# Reading a nanobody interface on a cupin domain

The nanobody covers a stretch of β-strands and adjoining loops on its target, an (S)-ureidoglycine aminohydrolase cupin domain-containing protein. Aromatic, aliphatic and charged side chains lie close together on this surface.

Target sequence: MTPIVKRLTADTEFSPQTPVAQPLGDVISQTRVAISQVLEDPRVSLGLWECTPGTWRRQVLQAEYSYFISGKGQFTPDEGEPIHFQGGDAVYFAPGTTGVWNIEETVTKHYFIVG

Starting nanobody: QVQLVESGGGLVQPGGSLRLSCVASGFSISSSPSLSVGWFRQAPGKEREGLSLIYNYGGGATSYSDSVKGRFTISRDNAKNTVYLQMNSLKPEDTAVYYCVAKDIIDEDLFVYWGQGTQVTVSS

A model of the two together, with the target as the first chain:
Amino acid sequence: MTPIVKRLTADTEFSPQTPVAQPLGDVISQTRVAISQVLEDPRVSLGLWECTPGTWRRQVLQAEYSYFISGKGQFTPDEGEPIHFQGGDAVYFAPGTTGVWNIEETVTKHYFIVG
Amino acid sequence: QVQLVESGGGLVQPGGSLRLSCVASGFSISSSPSLSVGWFRQAPGKEREGLSLIYNYGGGATSYSDSVKGRFTISRDNAKNTVYLQMNSLKPEDTAVYYCVAKDIIDEDLFVYWGQGTQVTVSS
């Protein structure tokens, strides 16, 4: 088995913005993604994610680690205490987590999802 | 229901060519701006490896693994809801089951759909 180390670069422009599926207010967050490279393991996805201000419902399907580059807001799980975040913070989401994003300032983050 | 159906596999001599097709149904390969579709393969006794993806973003960007770059070309026909893999200069080590895969990120969640696979055998 040969170990593989890959440099991750943002060679691809961001996708077009897409409104979130379950907005909870008049300000509808827009999301987009960048950085997609062919990885050996199809269960892994990583890249950049951007989300504009808004409040919206999220269901976490796979385990996710996210590192916030910039922006701020909070995630309120349906059960548990709100988690506030800003640039420099990291958040882990267990699979099956449900809750509400409140994005106060546009977020840019690196995400790592394992399915 | 979402389906991906591969075709075009078979037996071919070293140095030969094959063109694989992946027809999508239950969704449009062009409707989601964050969608990518591509090809993975798994050889007997080996782990699955990614080969190529074509994206709905980045100007229709494509990416390739080093093992196939220059020999394989991914393309799409949105009107037919189909993605293709043109495989040239085939080698015995390309023998594997080839799977079509669609990946999307919707509201931060990863969605992955797999086809059933098509066998490619490169043998003299």

Every structure here is a model, and each effect on binding comes from calculation, not experiment. Residues are numbered sequentially along each chain, not by an antibody scheme. Each candidate is made from the current lead, the best design so far, and compared with it. Changes are always in the binder.

## CDR3 and the neighbouring loops

Candidate 1 combines D107F and F111Y in CDR3. Binder D107 rests against target V20, A21 and W56 and hydrogen-bonds to the A21 backbone, while binder F111 touches target L61. The result is a predicted loss. No reliable pose emerges. Phenylalanine cannot make a side-chain hydrogen bond, which may matter, but either change could be responsible.

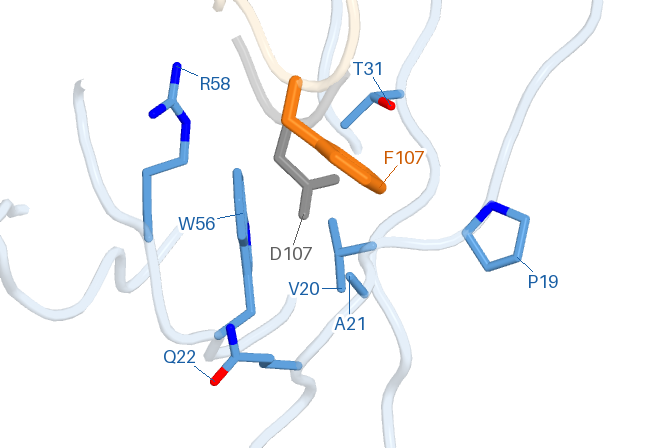
D107F near target V20, A21 and W56, with the old side chain gray, the new one orange and target residues blue. Only one of the repeated predictions is pictured each time, with dashes for its possible hydrogen bonds; the discussion ignores those that don't recur across predictions.

Candidate 2 pairs S34R in CDR1 with L53I in CDR2. The serine only grazes target V33, and the leucine lies against target V38. This is a poorer predicted binder. Its placement is uncertain, so contacts cannot explain why.

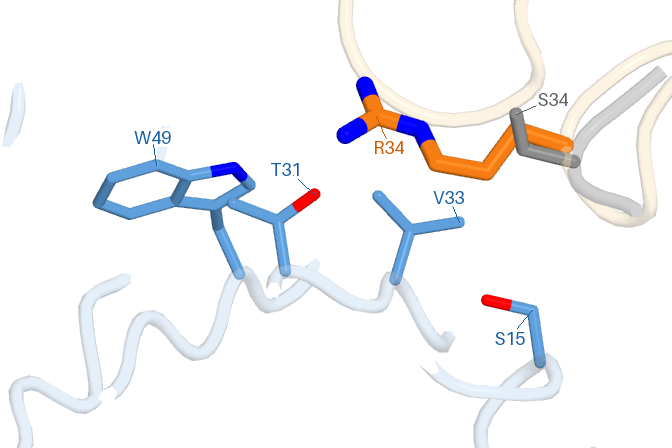
S34R, laid onto the earlier design's pose, near target S15, T31 and V33.

Candidate 3 carries Y55R and D109N. In CDR2, Y55 touches target S36 and hydrogen-bonds to its backbone. In CDR3, D109 forms a salt bridge with target R58 and a hydrogen bond to the backbone of target L61. The pair brings a predicted gain and becomes the current lead.

Binder R55 now bonds to the backbone of target I35, and binder N109 to the backbone of target Q59 and L61. An amide both donates and accepts hydrogen bonds, which may compensate for the lost salt bridge, although neither change can be credited alone.

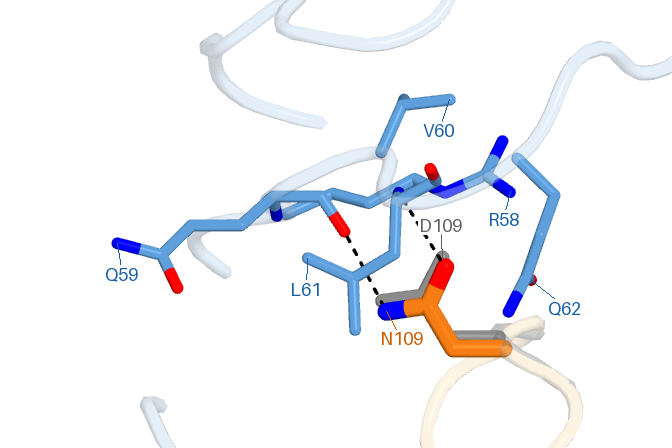
D109N beside target R58, Q59 and L61.

Candidate 4 makes Y57F and N109H. In the current lead, Y57 of CDR2 lies along target E13, F14 and S15, while the asparagine holds the backbone of target Q59 and L61. Predicted binding falls. Without a trustworthy pose, the missing hydroxyl and the bulkier histidine both remain possible causes.

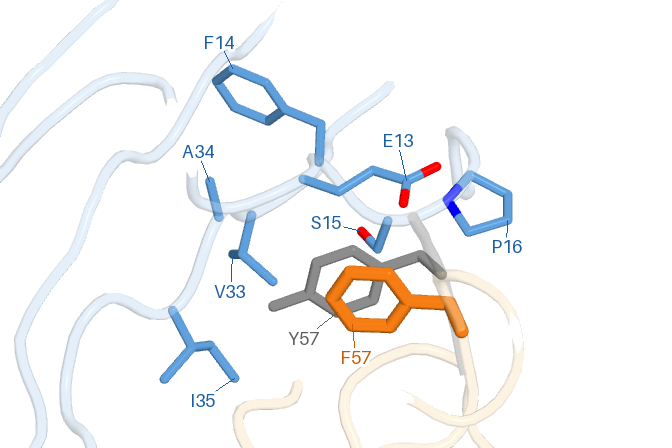
Y57F beside target E13, F14, S15 and I35.

Candidate 5 replaces neighbouring acids through D107I and E108Q. Binder D107 contacts target A21 and W56. Binder E108 sits among target W49, W56 and W101 and forms salt bridges with target R58 and K109, close to the like charge of target E64. A predicted loss follows, and the model does not settle on a pose. Lost polar interactions at either position could contribute.

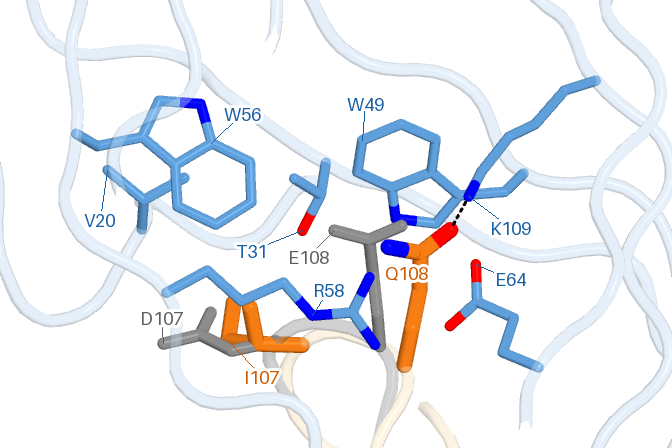
E108Q and D107I among target W49, W56, R58 and K109.

## Nonpolar contacts at binder positions 105 and 110

Candidate 6 has the single change L110H. This CDR3 leucine leans on target S45, and its backbone hydrogen-bonds to target Q62. The predicted loss is large. No dependable pose shows why, but a polar, flat ring is plausibly a poor substitute for an aliphatic side chain here.

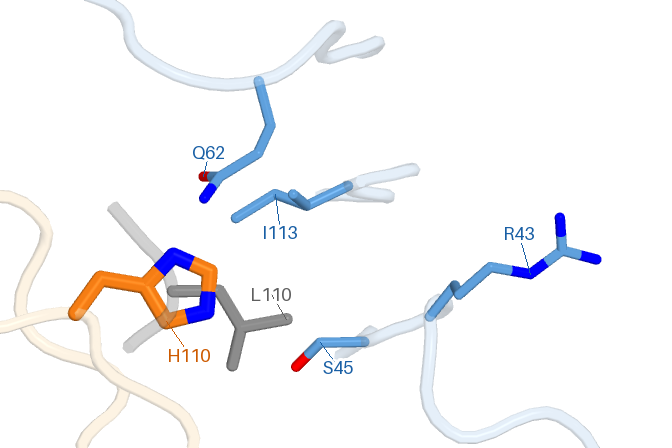
L110H, superimposed on the earlier design's pose, near target S45, Q62 and I113.

Candidate 7 joins Y57L to I105A. The tyrosine covers target E13 through S15, and the CDR3 isoleucine touches target V33. It is a much poorer predicted binder and cannot be placed with confidence. Both side chains shrink, so reduced packing at either site is a reasonable guess.

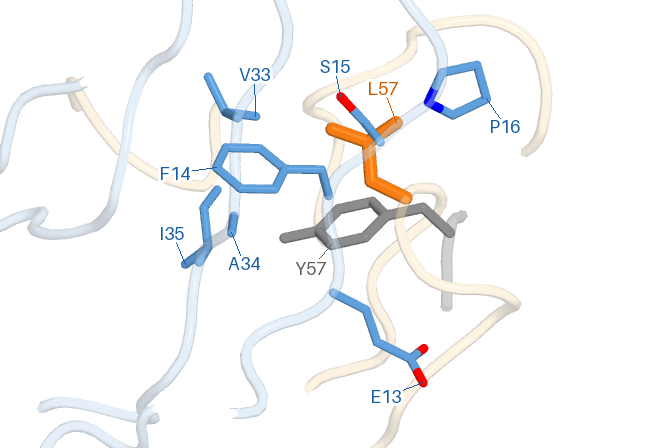
Y57L, laid onto the earlier design's pose, beside target E13, F14 and S15.

Candidate 8 combines P33L, where the CDR1 proline meets target P16, with L110M, where the leucine meets target S45. Predicted binding drops sharply, and the geometry is unresolved. Both replacements are nonpolar, which suggests that hydrophobicity alone is not enough at one or both positions.

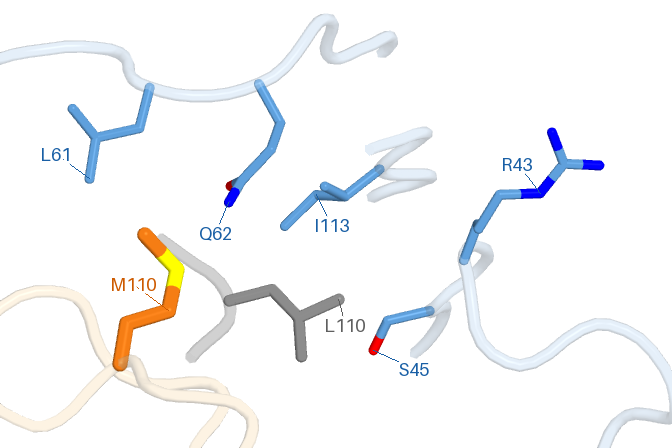
L110M, overlaid on the earlier design's pose, near target R43, S45 and I113.

Candidate 9 introduces I105D at the contact with target V33. This gives a large predicted loss, with no reliable pose. A likely reason is the cost of stripping water from a carboxylate to set it against a largely nonpolar patch.

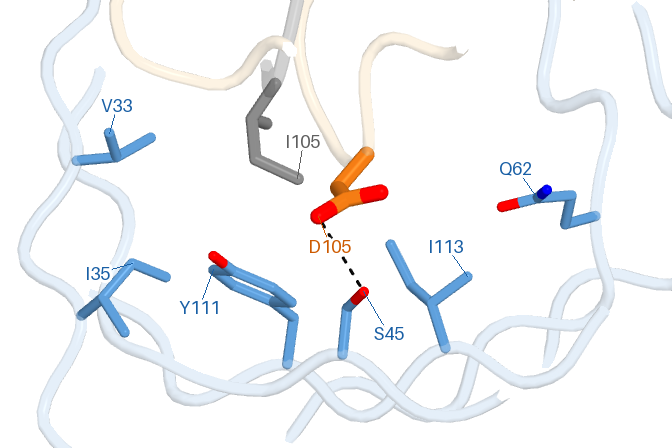
I105D near target V33, I35, Y111 and I113.

## The pocket around binder position 108

Candidate 10 makes E108T alone. The glutamate reaches among the target's tryptophans to target R58 and K109, with target E64 nearby. The change yields a predicted gain, and this candidate becomes the current lead.

Binder T108 fits against target W49 and Y111 and hydrogen-bonds to target R58 and E64. Replacing repulsion from E64 with a hydrogen bond may outweigh the lost salt bridges. Contacts shift elsewhere too: binder L53 gains target Q37 and L39, and binder L110 gains target I113. Meanwhile, binder I105 leaves target V33, and binder R55 and D107 lose their bonds to the target backbone.

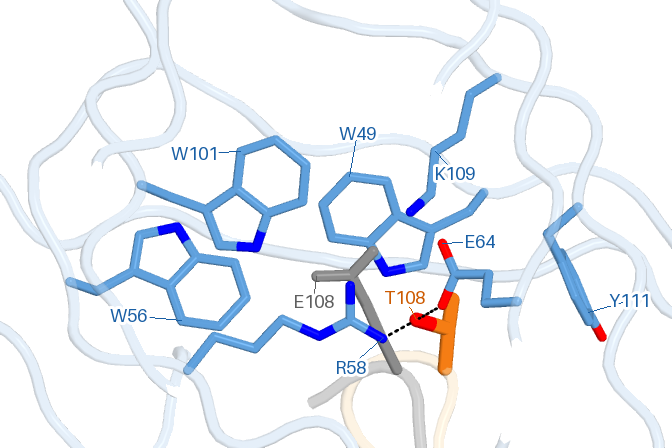
E108T among target W49, R58, E64, K109 and Y111.

Candidate 11 carries Y57Q and T108K. The tyrosine lies along target E13 through S15 and bonds to the backbone of target I35, while the threonine links target R58 and E64. The outcome is a much poorer predicted binder whose placement is unclear. Lysine may be repelled by target R58 and K109, but losing the aromatic ring at binder position 57 could also be costly.

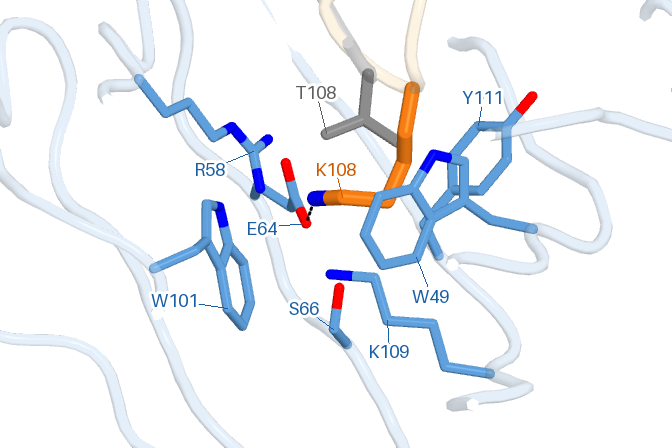
T108K near target R58, E64 and K109.

Candidate 12, T108S, removes a methyl group from the residue touching target W49 and Y111. There is a predicted loss. Serine keeps the W49 contact and hydrogen-bonds to target R58, E64 and K109, but no longer reaches Y111. Added hydrogen bonding apparently does not make up for reduced nonpolar packing.

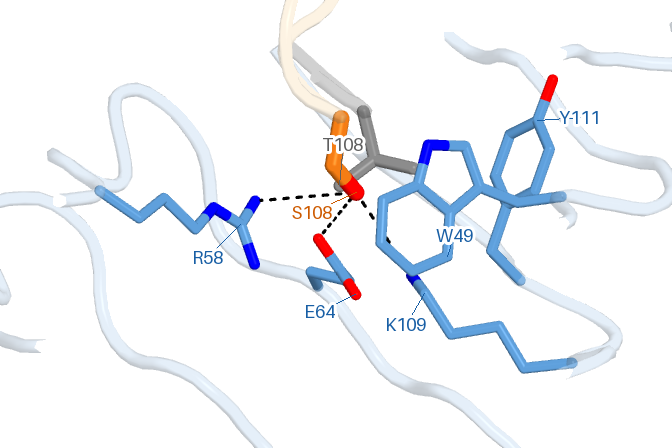
T108S among target W49, R58, E64, K109 and Y111.

Candidate 13, T108Y, puts an aromatic ring in place of the same threonine and its bonds to target R58 and E64. The predicted loss is large. Tyrosine touches target W49, R58, E64, K109 and Y111, but its side chain makes no hydrogen bond, and binder D107 loses contact with target W56. The rigid ring is probably too bulky for the pocket: touching more residues need not mean fitting better.

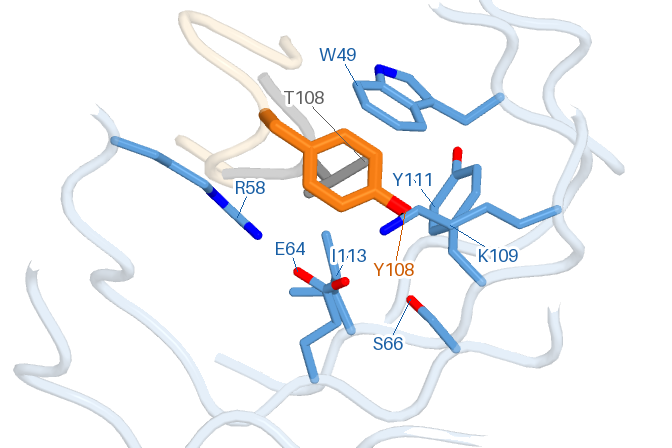
T108Y among target W49, R58, E64, K109 and Y111.

Candidate 14 combines P33D and T108M. The proline rests on target P16, and the threonine on target W49 and Y111. This is a better predicted binder, and both changes pass into the current lead.

Binder D33 still meets target P16. Binder M108 nestles against target W49, R58, K109, Y111 and I113. Binder I105 regains target V33 and Y111, and binder D107 recovers its bond to target A21, though binder L110 leaves target I113. Flexible, uncharged methionine may fill the pocket in a way tyrosine cannot, but its contribution is not separated from that of P33D.

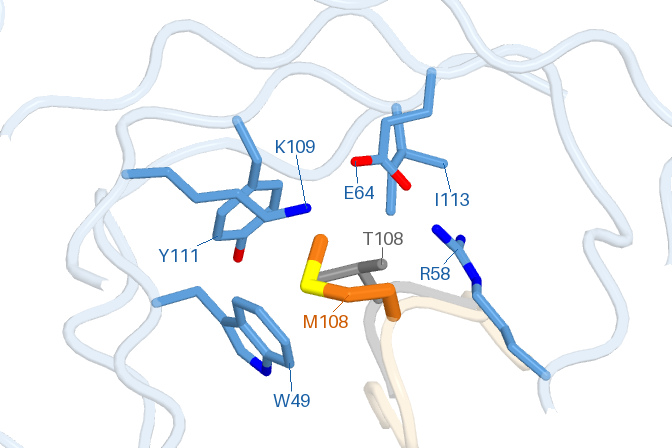
T108M among target W49, R58, K109, Y111 and I113.

## Contacts with the target's N-terminal loop

Candidate 15 makes R55Y and D104E. In the current lead, the arginine forms salt bridges with target D11 and E13, whereas the CDR3 aspartate has no lasting target contact. The pair produces a predicted loss. Binder Y55 touches target Q37, and binder E104 remains unengaged. Losing the salt bridges is the simplest explanation, although an effect of D104E on loop shape cannot be excluded.

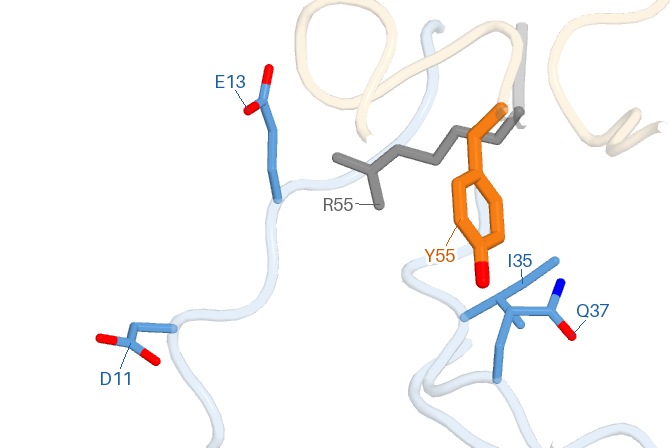
R55Y near target D11, E13, I35 and Q37.

Candidate 16 applies D33L to the residue beside target P16. It is a much poorer predicted binder. Leucine keeps that contact, but binder R55 loses its salt bridge to target E13, and binder I105 parts from target V33 and Y111. The local contact does not explain the result, so the effect may arise from how the loops sit.

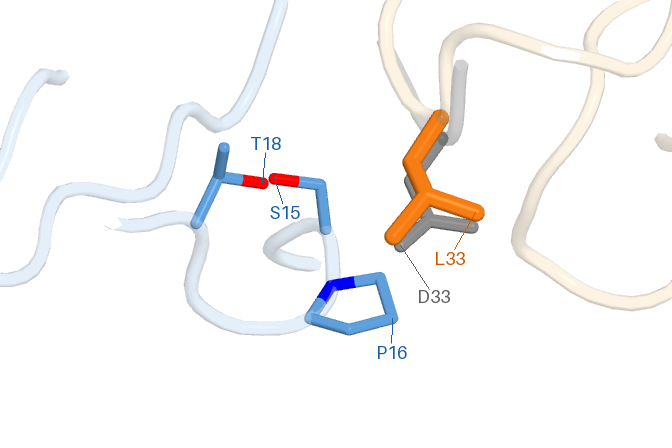
D33L beside target S15, P16 and T18.

## CDR3 against the target's strands

Candidate 17 makes M108D, where methionine spans the pocket from target W49 to Y111 and I113. A large predicted loss results. Aspartate forms salt bridges with target R58 and K109, but it lies near target E64 and gives up the packing on Y111 and I113. As with glutamate, repulsion and the cost of burying a charge seem to outweigh the salt bridges.

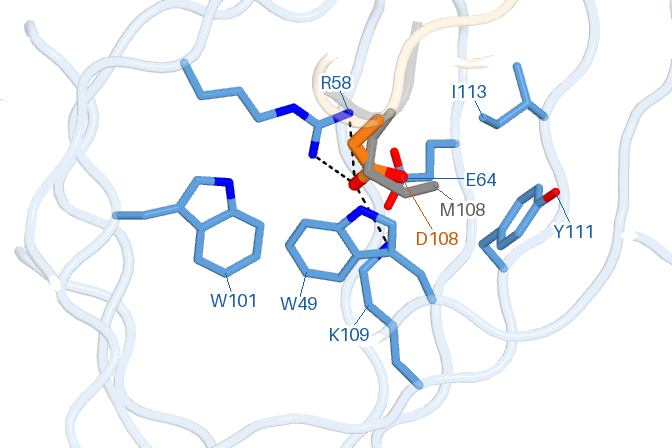
M108D among target W49, R58, E64 and K109.

Candidate 18 pairs K103Q with I105L. The lysine touches target P42 and bonds to the backbone of target V44, and the isoleucine contacts target V33 and Y111. Predicted binding is essentially unchanged, so the current lead stays. Glutamine bonds to the backbone of target P42 and V44, while leucine meets target I35 and Y111. Each may do much the same job as its predecessor, though opposing effects could also cancel.

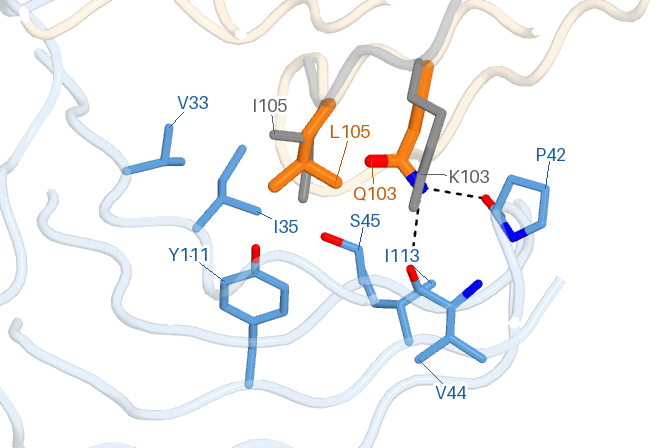
I105L and K103Q near target V33, I35, P42, V44 and Y111.

## The whole interface

The best design overall is candidate 14, a much better predicted binder than the starting nanobody. It differs from the start by P33D, Y55R, E108M and D109N.

Final sequence: QVQLVESGGGLVQPGGSLRLSCVASGFSISSSDSLSVGWFRQAPGKEREGLSLIRNYGGGATSYSDSVKGRFTISRDNAKNTVYLQMNSLKPEDTAVYYCVAKDIIDMNLFVYWGQGTQVTVSS

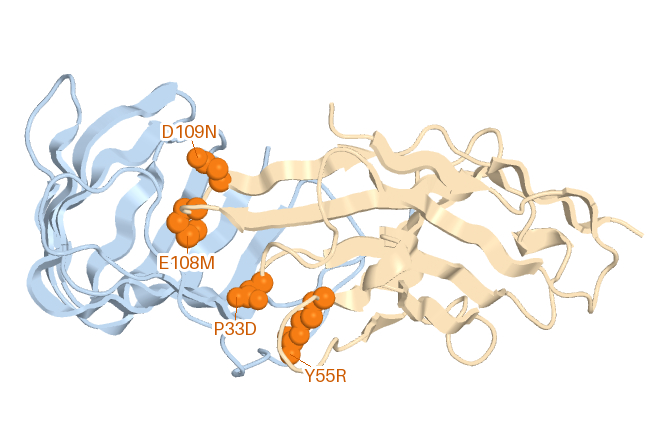
The final complex, with the target pale blue, the binder pale orange and the side chains that differ from the start shown as orange spheres.

The predictions favor an interface carried mainly by CDR3. Binder position 108 does best with an uncharged side chain that packs against target W49 and Y111, either methionine, as in the best design, or threonine. Serine appears too small and tyrosine too bulky, and acids fare worse despite their salt bridges. On either side, the models favor aliphatic residues, with isoleucine or perhaps leucine at binder position 105 and leucine at 110. Binder D107 and N109 supply hydrogen bonds to the target backbone.

Outside CDR3, the favored design sets binder R55 against target D11 and E13, binder Y57 along target E13 through S15, and binder D33 beside target P16. Its framework residues F40 and W114 cover target P42. The preferences at binder positions 55, 57, 107 and 109 rest on paired changes and are therefore less certain. The clearest things to avoid in the binder, each a large predicted loss on its own, are leucine at 33, aspartate at 105, tyrosine or aspartate at 108, and histidine at 110.